# Reading a minibinder interface, edit by edit

The target is an archaeal NIF system FeS cluster assembly NifU C-terminal domain-containing protein.

Target sequence: MSDDDLVSKYAAEALESMKIEAKKRIEDVTDEVEEKRLQSLSLLKIVDSDDIVPALLSRLNEVRAALDGHGGGIELTSYEIVDSSNKTLNIVLDLTGACLSCGAAPGTLEGVKSDLESDDEISSVKFSSALLDTFDDLGREFILAHGKVEFVD

Starting binder sequence: SRKEARRSEALGILMLLHMQAAIFPDAEENERFFLEKFRLQGPVLLQLLEEGGVEPEFARRFLESIYRQNIREVERRIREQRRRRQ

Modelled complex:
Amino acid sequence: MSDDDLVSKYAAEALESMKIEAKKRIEDVTDEVEEKRLQSLSLLKIVDSDDIVPALLSRLNEVRAALDGHGGGIELTSYEIVDSSNKTLNIVLDLTGACLSCGAAPGTLEGVKSDLESDDEISSVKFSSALLDTFDDLGREFILAHGKVEFVD
Amino acid sequence: SRKEARRSEALGILMLLHMQAAIFPDAEENERFFLEKFRLQGPVLLQLLEEGGVEPEFARRFLESIYRQNIREVERRIREQRRRRQ
Repeated sequence: MSDDDLVSKYAAEALESMKIEAKKRIEDVTDEVEEKRLQSLSLLKIVDSDDIVPALLSRLNEVRAALDGHGGGIELTSYEIVDSSNKTLNIVLDLTGACLSCGAAPGTLEGVKSDLESDDEISSVKFSSALLDTFDDLGREFILAHGKVEFVD
Repeated sequence: SRKEARRSEALGILMLLHMQAAIFPDAEENERFFLEKFRLQGPVLLQLLEEGGVEPEFARRFLESIYRQNIREVERRIREQRRRRQ
């Protein structure tokens, strides 16, 4: 087994173990009935309602445990309806609370973007550029150079 | 691409490590958990970042800054816990 194969195996095992724990944590603090209701809602129909943030959170996988664990959450800063083949949303998010350190930020933002963009009603997720002001210089440099996320004013 | 996958694996591990650290109510237990995990996983994380196209010295500096930030947060929690007990 090559060194590359060994690193991949350890990374996969670590991620799987951590995902299982994250799922248990989310289950411990959420109401399964309410989560299923939120997941069934059309984001397009509720985007202007008080349900939009809970509905977005309900679509997150393990990244939700990282947000909840730091006492933080998300806010919908703005949205745009895009009408190509089917109506979808382009959304801009901000994060609330003290949920991002430089180490958690790149993975948290990528996870939120990836999980939400898997929903058929979401075409793109971008983040408020105000978030960049919350990172230290090294974390900001990392996320701008190597993050797979976009920031907008 | 394979580079993107490697970087995303490292970032995912870092994100979930922060989630795990947050579950410990005792600041000393949180510190012990984080130090043990970071020491054991640090070499793998460094290798994944390098394979993901991150310059080696920058990757090392990035991981070290995360470690220092977590230590500072644990120390802050310990000071807060002591004030509540006095």

All structures and binding effects here are computed predictions, with no experimental measurement behind them.

## R7D and F62D

Binder Arg7 forms a salt bridge with target Glu110 and hydrogen-bonds to the target's His146 backbone, while binder Phe62 touches target Cys102 and Phe142. What happens when both become aspartate?

Prediction: A large predicted loss, so the starting design remains the current lead. The candidate cannot be placed reliably on the target. Putting a charge into a nonpolar contact is one plausible cause.

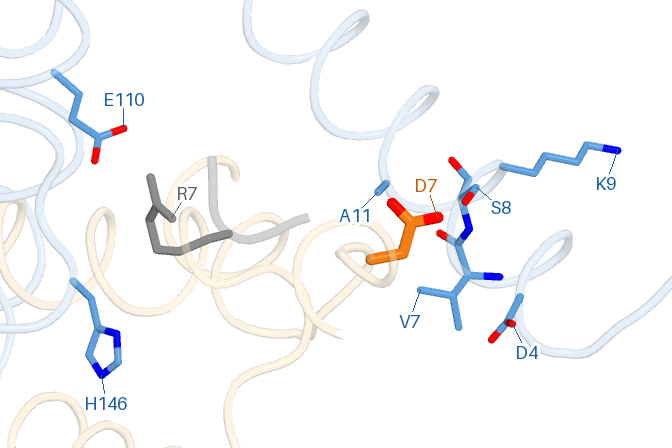
R7D overlaid on the earlier pose, with the old side chain gray, the new one orange, and target residues including Glu110 and His146 blue. Each close-up shows one of several predicted models, with close polar atoms joined by dashes; a bond that most other predictions lack is treated as absent in the text.

## I13L and R61K

Binder Ile13 rests against target Ala11 and Leu15, and binder Arg61 against target Leu138. Do two conservative edits matter?

Prediction: The pair is predicted to be neutral and is not kept. Leu13 meets the same partners, while Lys61 only grazes target Leu138. Similar side chains seem to serve about equally well here.

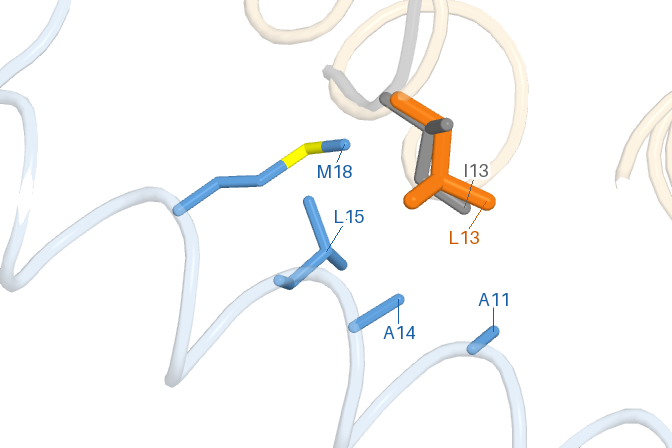
I13L beside target Ala11, Ala14, Leu15 and Met18.

## M19A and F33R

Binder Met19 touches target Ala22, Ala65 and Ala66, and its backbone bonds to target Arg25. Binder Phe33 has no lasting partner. What follows from trimming one and charging the other?

Prediction: The candidate ranks far better and becomes the current lead. Ala19 still touches target Ala65 and Ala66, and Arg33 forms a salt bridge with target Glu21. The new charge pair probably helps, though its effect cannot be separated from that of removing methionine.

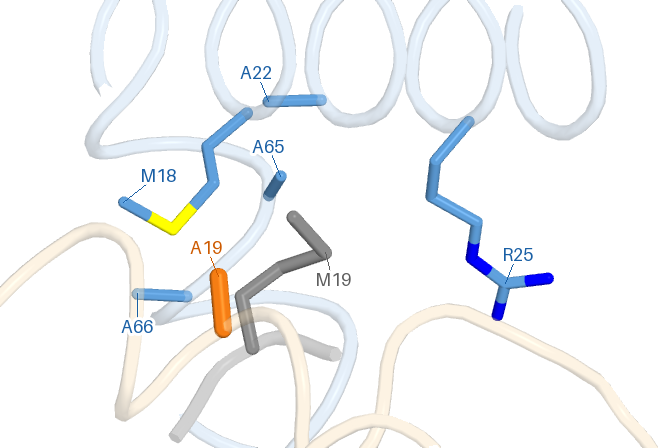
M19A among target Ala22, Arg25, Ala65 and Ala66.

## A19V and F58M

Binder Ala19 sits against target Ala65 and Ala66, while Phe58, on the binder's third helix, covers target Leu138, Glu141 and Phe142. How do valine and methionine compare?

Prediction: They rank worse, and the current lead stands. Val19 adds target Ala22, while Met58 trades target Leu138 for His146. Losing the broad aromatic face may cost more than valine adds.

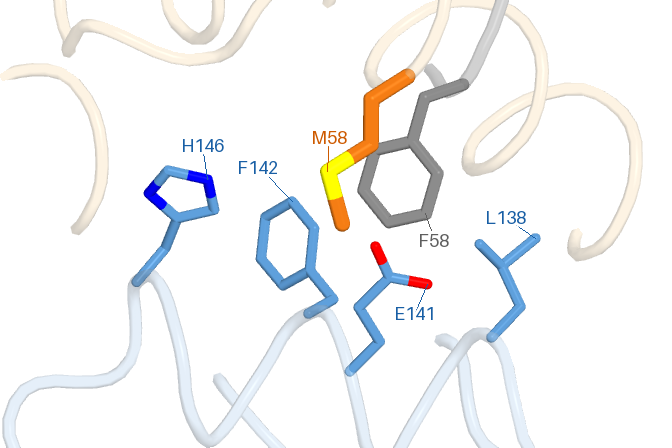
F58M near target Leu138, Glu141, Phe142 and His146.

## M15W and A22H

On the binder's first helix, Met15 contacts target Glu62, Val63, Ala66 and Gly107. Binder Ala22 meets target Gly69 and His70. What do two ring-bearing side chains do here?

Prediction: They are predicted to destabilize the complex greatly and are dropped. Trp15 loses target Ala66, His22 only brushes target Ala65, and binder His18 loses contacts with target His70. The extra bulk may keep this helix from seating closely.

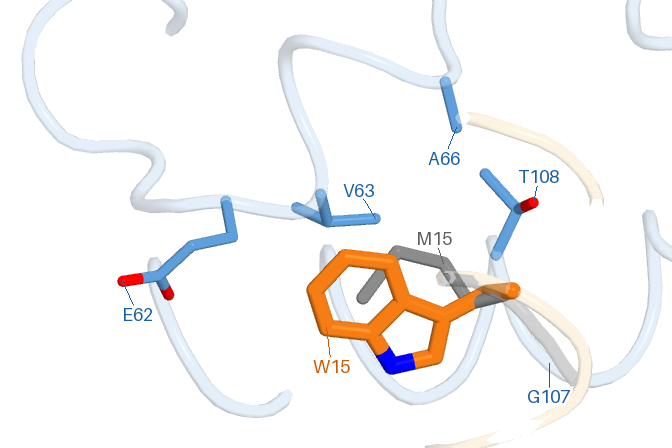
M15W beside target Glu62, Val63, Ala66 and Gly107.

## L11I and R77A

Binder Leu11 lies against target Pro106, Gly107, Glu110 and Phe142. Binder Arg77 hydrogen-bonds to target His70 and the Gly69 backbone. How does the candidate fare with an isomer at one site and a methyl group at the other?

Prediction: It ranks far worse and is set aside. Ile11 keeps the same partners, but Ala77 has none, and binder His18 also loses its hold on target His70. Disruption around His70 is a likely contributor, although isoleucine's different branching could matter too.

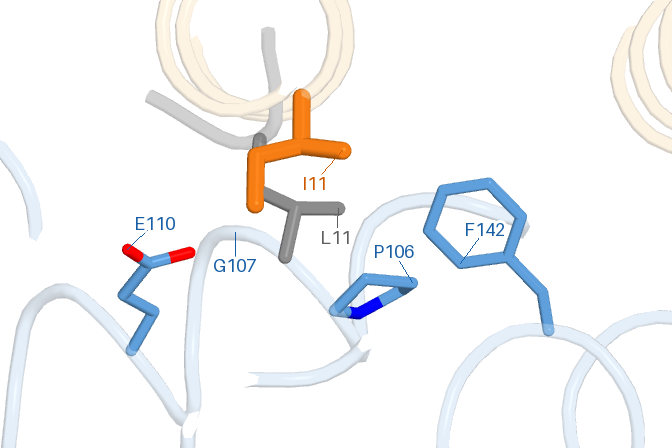
L11I against target Pro106, Gly107, Glu110 and Phe142.

## R7E and M15F

In the current lead, Arg7 touches target His146 and bonds to its backbone, while binder Met15 occupies the patch around target Val63. What comes of a charge reversal paired with a phenyl ring?

Prediction: The candidate ranks about the same, leaving the current lead in place. Glu7 hydrogen-bonds to target His146 and touches Lys148. Phe15 loses target Ala66 but adds Met18 and Thr108. Position 7 apparently needs no positive charge, unless the two edits offset each other.

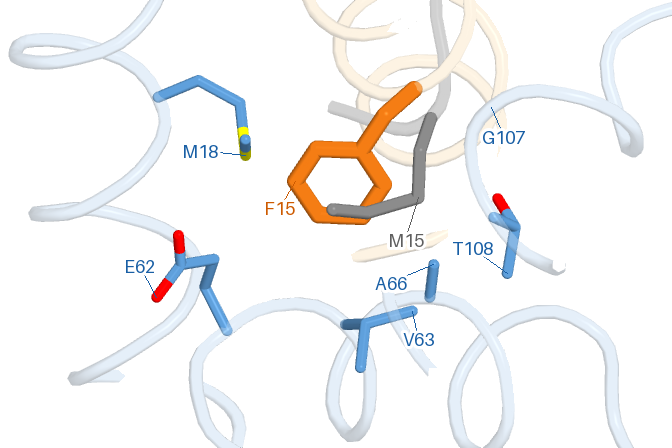
M15F among target Met18, Glu62, Val63, Gly107 and Thr108.

## A19I and K37Y

Binder Ala19 meets target Ala65 and Ala66. Lys37, on the binder's second helix, touches target Met18 and forms a salt bridge with Glu21. What is the effect of two bulkier, uncharged residues?

Prediction: A predicted gain makes this the current lead. Ile19 extends to target Ala22 and Glu62, and Tyr37 lies across target Ala14 and Met18. Broader packing seems to outweigh the lost salt bridge, perhaps because binder Arg33 still pairs with target Glu21.

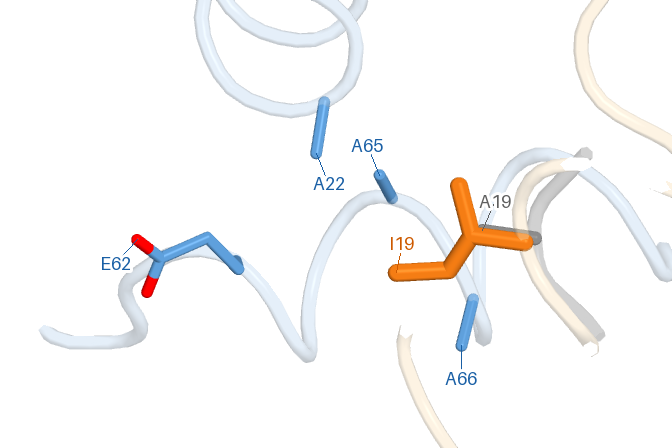
A19I beside target Ala22, Glu62, Ala65 and Ala66.

## L49K and V54S

Binder Leu49 and the loop residue Val54 both touch target Phe142, and Val54 also reaches target His146. How does this patch respond to polar side chains?

Prediction: The edits are predicted to be strongly deleterious and are not kept. No dependable bound arrangement emerges. The target's Phe142 ring probably needs nonpolar cover, which lysine and serine supply poorly.

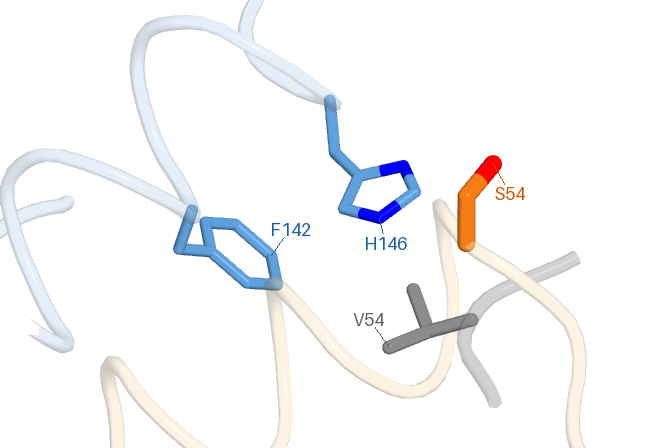
V54S overlaid on the earlier pose, near target Phe142 and His146.

## L16E and F62S

Binder Leu16 contacts target Met18, Lys19 and Glu62, while binder Phe62 now meets target Pro106, Gly139 and Phe142. What if they become an acid and a small alcohol?

Prediction: The predicted loss is large, and the current lead holds. Glu16 touches target Leu15 and Met18 without pairing with Lys19, and Ser62 retains only target Phe142. Both edits likely sacrifice hydrophobic packing.

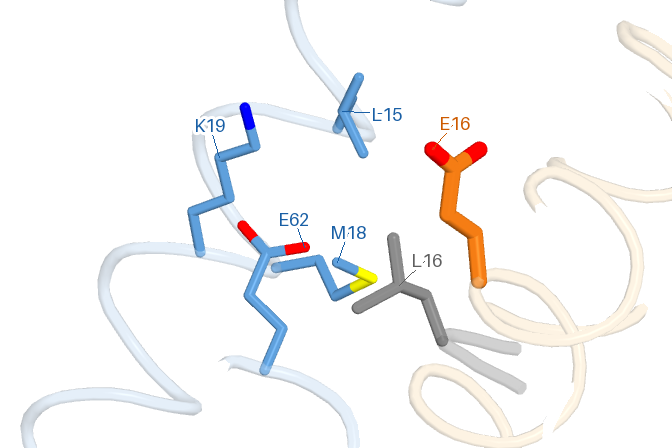
L16E near target Leu15, Met18, Lys19 and Glu62.

## R7P and F62V

Binder Arg7 bonds to the target's His146 backbone, and binder Phe62 spans target Pro106, Gly139 and Phe142. Where do proline and valine leave the candidate?

Prediction: It ranks far worse and is discarded. Pro7 scarcely reaches target His146, and Val62 touches only target Phe142. Valine may be too short despite being nonpolar, and proline, lacking a backbone NH, may disturb the first helix.

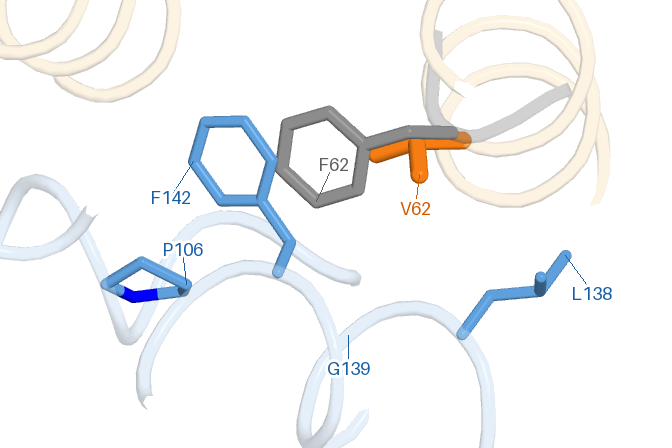
F62V beside target Pro106, Leu138, Gly139 and Phe142.

## L16R and H18L

Binder Leu16 lies by target Met18, Lys19 and Glu62. Binder His18 hydrogen-bonds to target His70 and touches Ala104. What happens when the first site turns charged and the second nonpolar?

Prediction: The pair is predicted to destabilize the complex, so neither edit is kept. Arg16 gains a salt bridge with target Glu62 but leaves Lys19. Leu18 retains the backbone hydrogen bond to target His70 and loses the side-chain one. The new charge pair apparently fails to repay those losses.

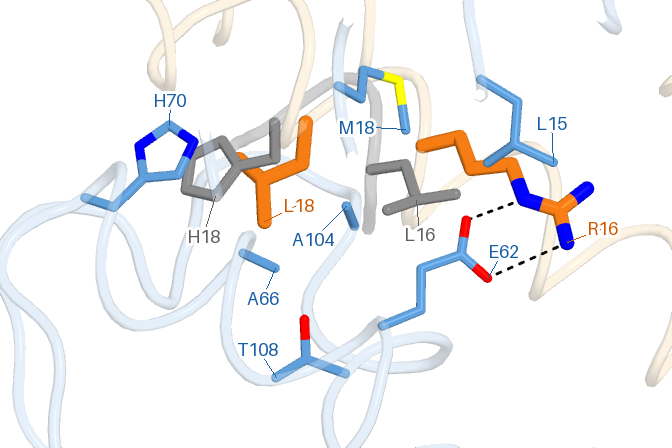
H18L and L16R with target Met18, Glu62, His70 and Ala104.

## L16F and F62I

Binder Leu16 touches target Met18, Lys19 and Glu62, and binder Phe62 touches target Pro106, Gly139 and Phe142. Does it matter which position carries the aromatic ring?

Prediction: Yes, there is a large predicted loss, and the current lead stays. Phe16 adds target Leu15 and Ala22, while Ile62 meets target Leu138 and Phe142. Binder Val54 also slips off target Phe142. Shape may count for more here than the length of the contact list.

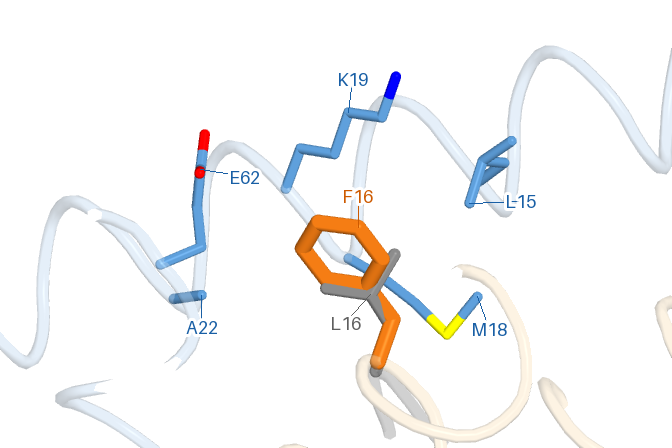
L16F among target Leu15, Met18, Lys19, Ala22 and Glu62.

## L16I and I66L

Binder Leu16 reaches target Met18, Lys19 and Glu62, while binder Ile66 rests on target Gly103. What does exchanging these isomers do?

Prediction: The exchange ranks worse and is dropped. Ile16 gives up target Lys19 and Glu62 for Leu15, while Leu66 adds target Ala104. Branching next to the backbone may suit position 16 less well than leucine's shape does.

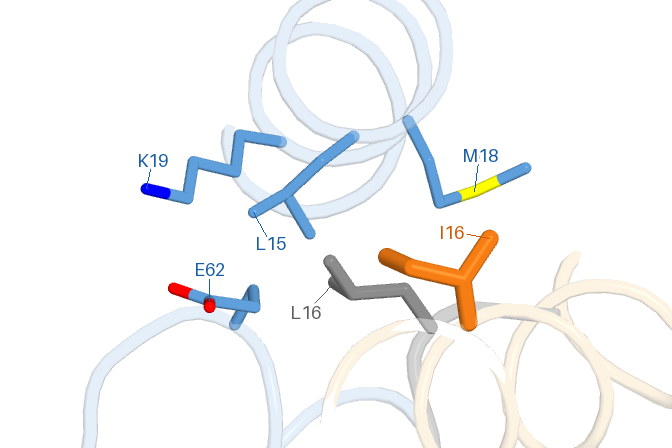
L16I beside target Leu15, Met18, Lys19 and Glu62.

## E4R and I66K

Binder Glu4 has no steady partner in the current lead, and binder Ile66 touches target Gly103. How do positive charges fare at these sites?

Prediction: They are predicted to be deleterious and are left behind. Arg4 just grazes target Lys148. Lys66 forms a salt bridge with target Asp136 and bonds to the Ala104 backbone. Stripping water from lysine may cost more than these bonds return, but the contacts alone do not explain the loss.

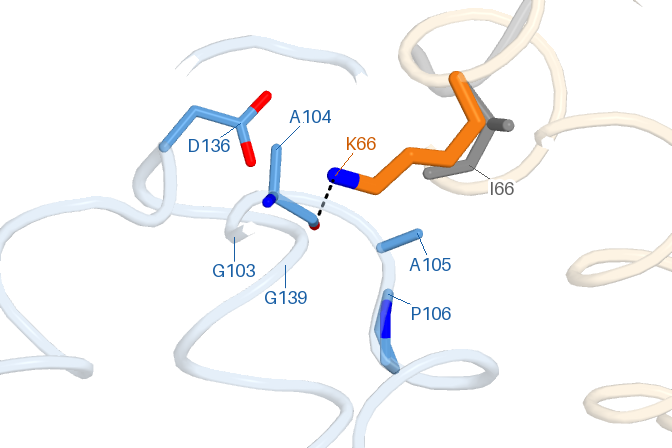
I66K near target Gly103, Ala104 and Asp136.

## I23Q and Q41I

Ile23, in a binder loop, touches target Glu21 and Arg25. Binder Gln41 bonds to the target's Ala11 backbone and touches Met18. What if the two residues trade places?

Prediction: The candidate ranks far worse, so the current lead is unchanged. Gln23 adds a bond to the target's Glu21 backbone, while Ile41 contacts target Ala11, Ala14, Leu15 and Met18. Isoleucine cannot replace glutamine's hydrogen bond, which may leave a target backbone group covered without a partner.

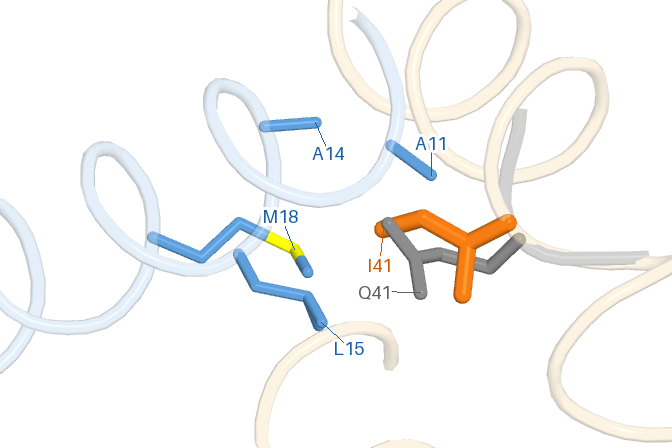
Q41I against target Ala11, Ala14, Leu15 and Met18.

## I23A and I66F

Binder Ile23 leans on target Glu21 and Arg25, and binder Ile66 on target Gly103. What results from shrinking the first and making the second aromatic?

Prediction: The pair is predicted to be beneficial, and this candidate becomes the current lead. The Ala23 backbone hydrogen-bonds to target Arg25, which binder Phe24 now touches too. Phe66 stays on target Gly103. Alanine may let the loop settle, and a flat ring may suit glycine's exposed backbone, but neither edit is tested alone.

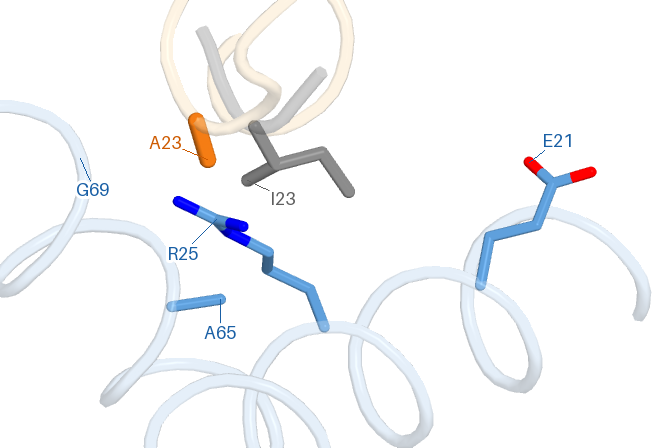
I23A near target Glu21, Arg25, Ala65 and Gly69.

## R33N and F62G

Binder Arg33 pairs with target Glu21, and binder Phe62 now lies against target Leu138 and Phe142. How do asparagine and glycine perform?

Prediction: They bring a large predicted loss and are not kept. The candidate has no trustworthy placement on the target. Removing a salt bridge and an aromatic contact together probably explains this, and glycine may also loosen the third helix.

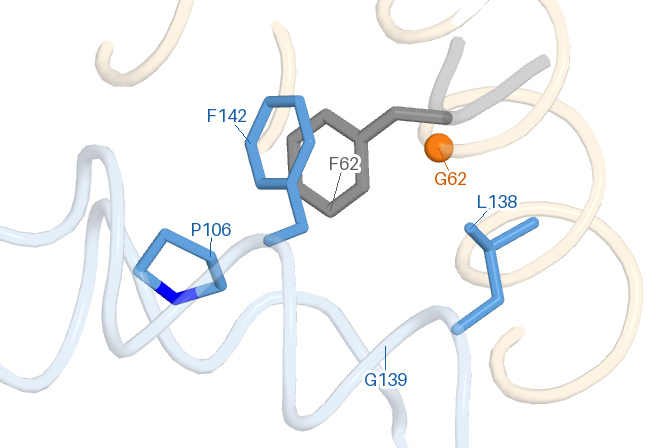
F62G overlaid on the earlier pose, beside target Pro106, Leu138, Gly139 and Phe142.

## The design and its lessons

The best design carries M19I, I23A, F33R, K37Y and I66F, and ranks far better than the start in these predictions.

Final binder sequence: SRKEARRSEALGILMLLHIQAAAFPDAEENERRFLEYFRLQGPVLLQLLEEGGVEPEFARRFLESFYRQNIREVERRIREQRRRRQ

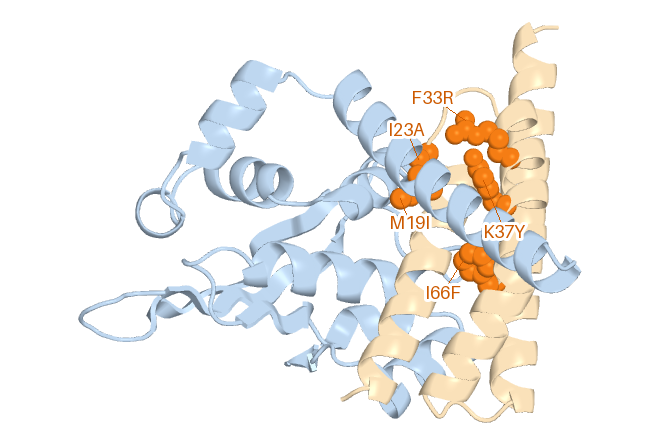
The whole final complex, with the target pale blue, the binder pale orange, and side chains that differ from the start as orange spheres.

Because the edits come in pairs, preferences at single positions are inferences. The predictions favor nonpolar cover over the target's Leu138, Phe142 and His146 patch, supplied by binder Leu11, Leu49, Val54, Phe58 and Phe62. Every candidate that replaces Phe62 ranks far worse, even when the replacement is hydrophobic.

Along the binder's first helix, they favor methionine or phenylalanine at 15, leucine at 16 and isoleucine at 19, facing the target helices that carry Met18 and Ala66. Elsewhere on the binder, they favor a small residue at 23, tyrosine at 37 over target Ala14 and Met18, and phenylalanine at 66 against target Gly103.

The favored polar contacts are specific: binder Arg33 with target Glu21, binder His18 with target His70, and binder Gln41 with the target's Ala11 backbone. The predictions argue against removing these partners or binder Arg77, adding bulk at binder positions 15 and 22 together, and putting proline or glycine into contact helices. They also disfavor trading hydrophobic packing for charge at binder positions 16 and 66, even when a salt bridge forms.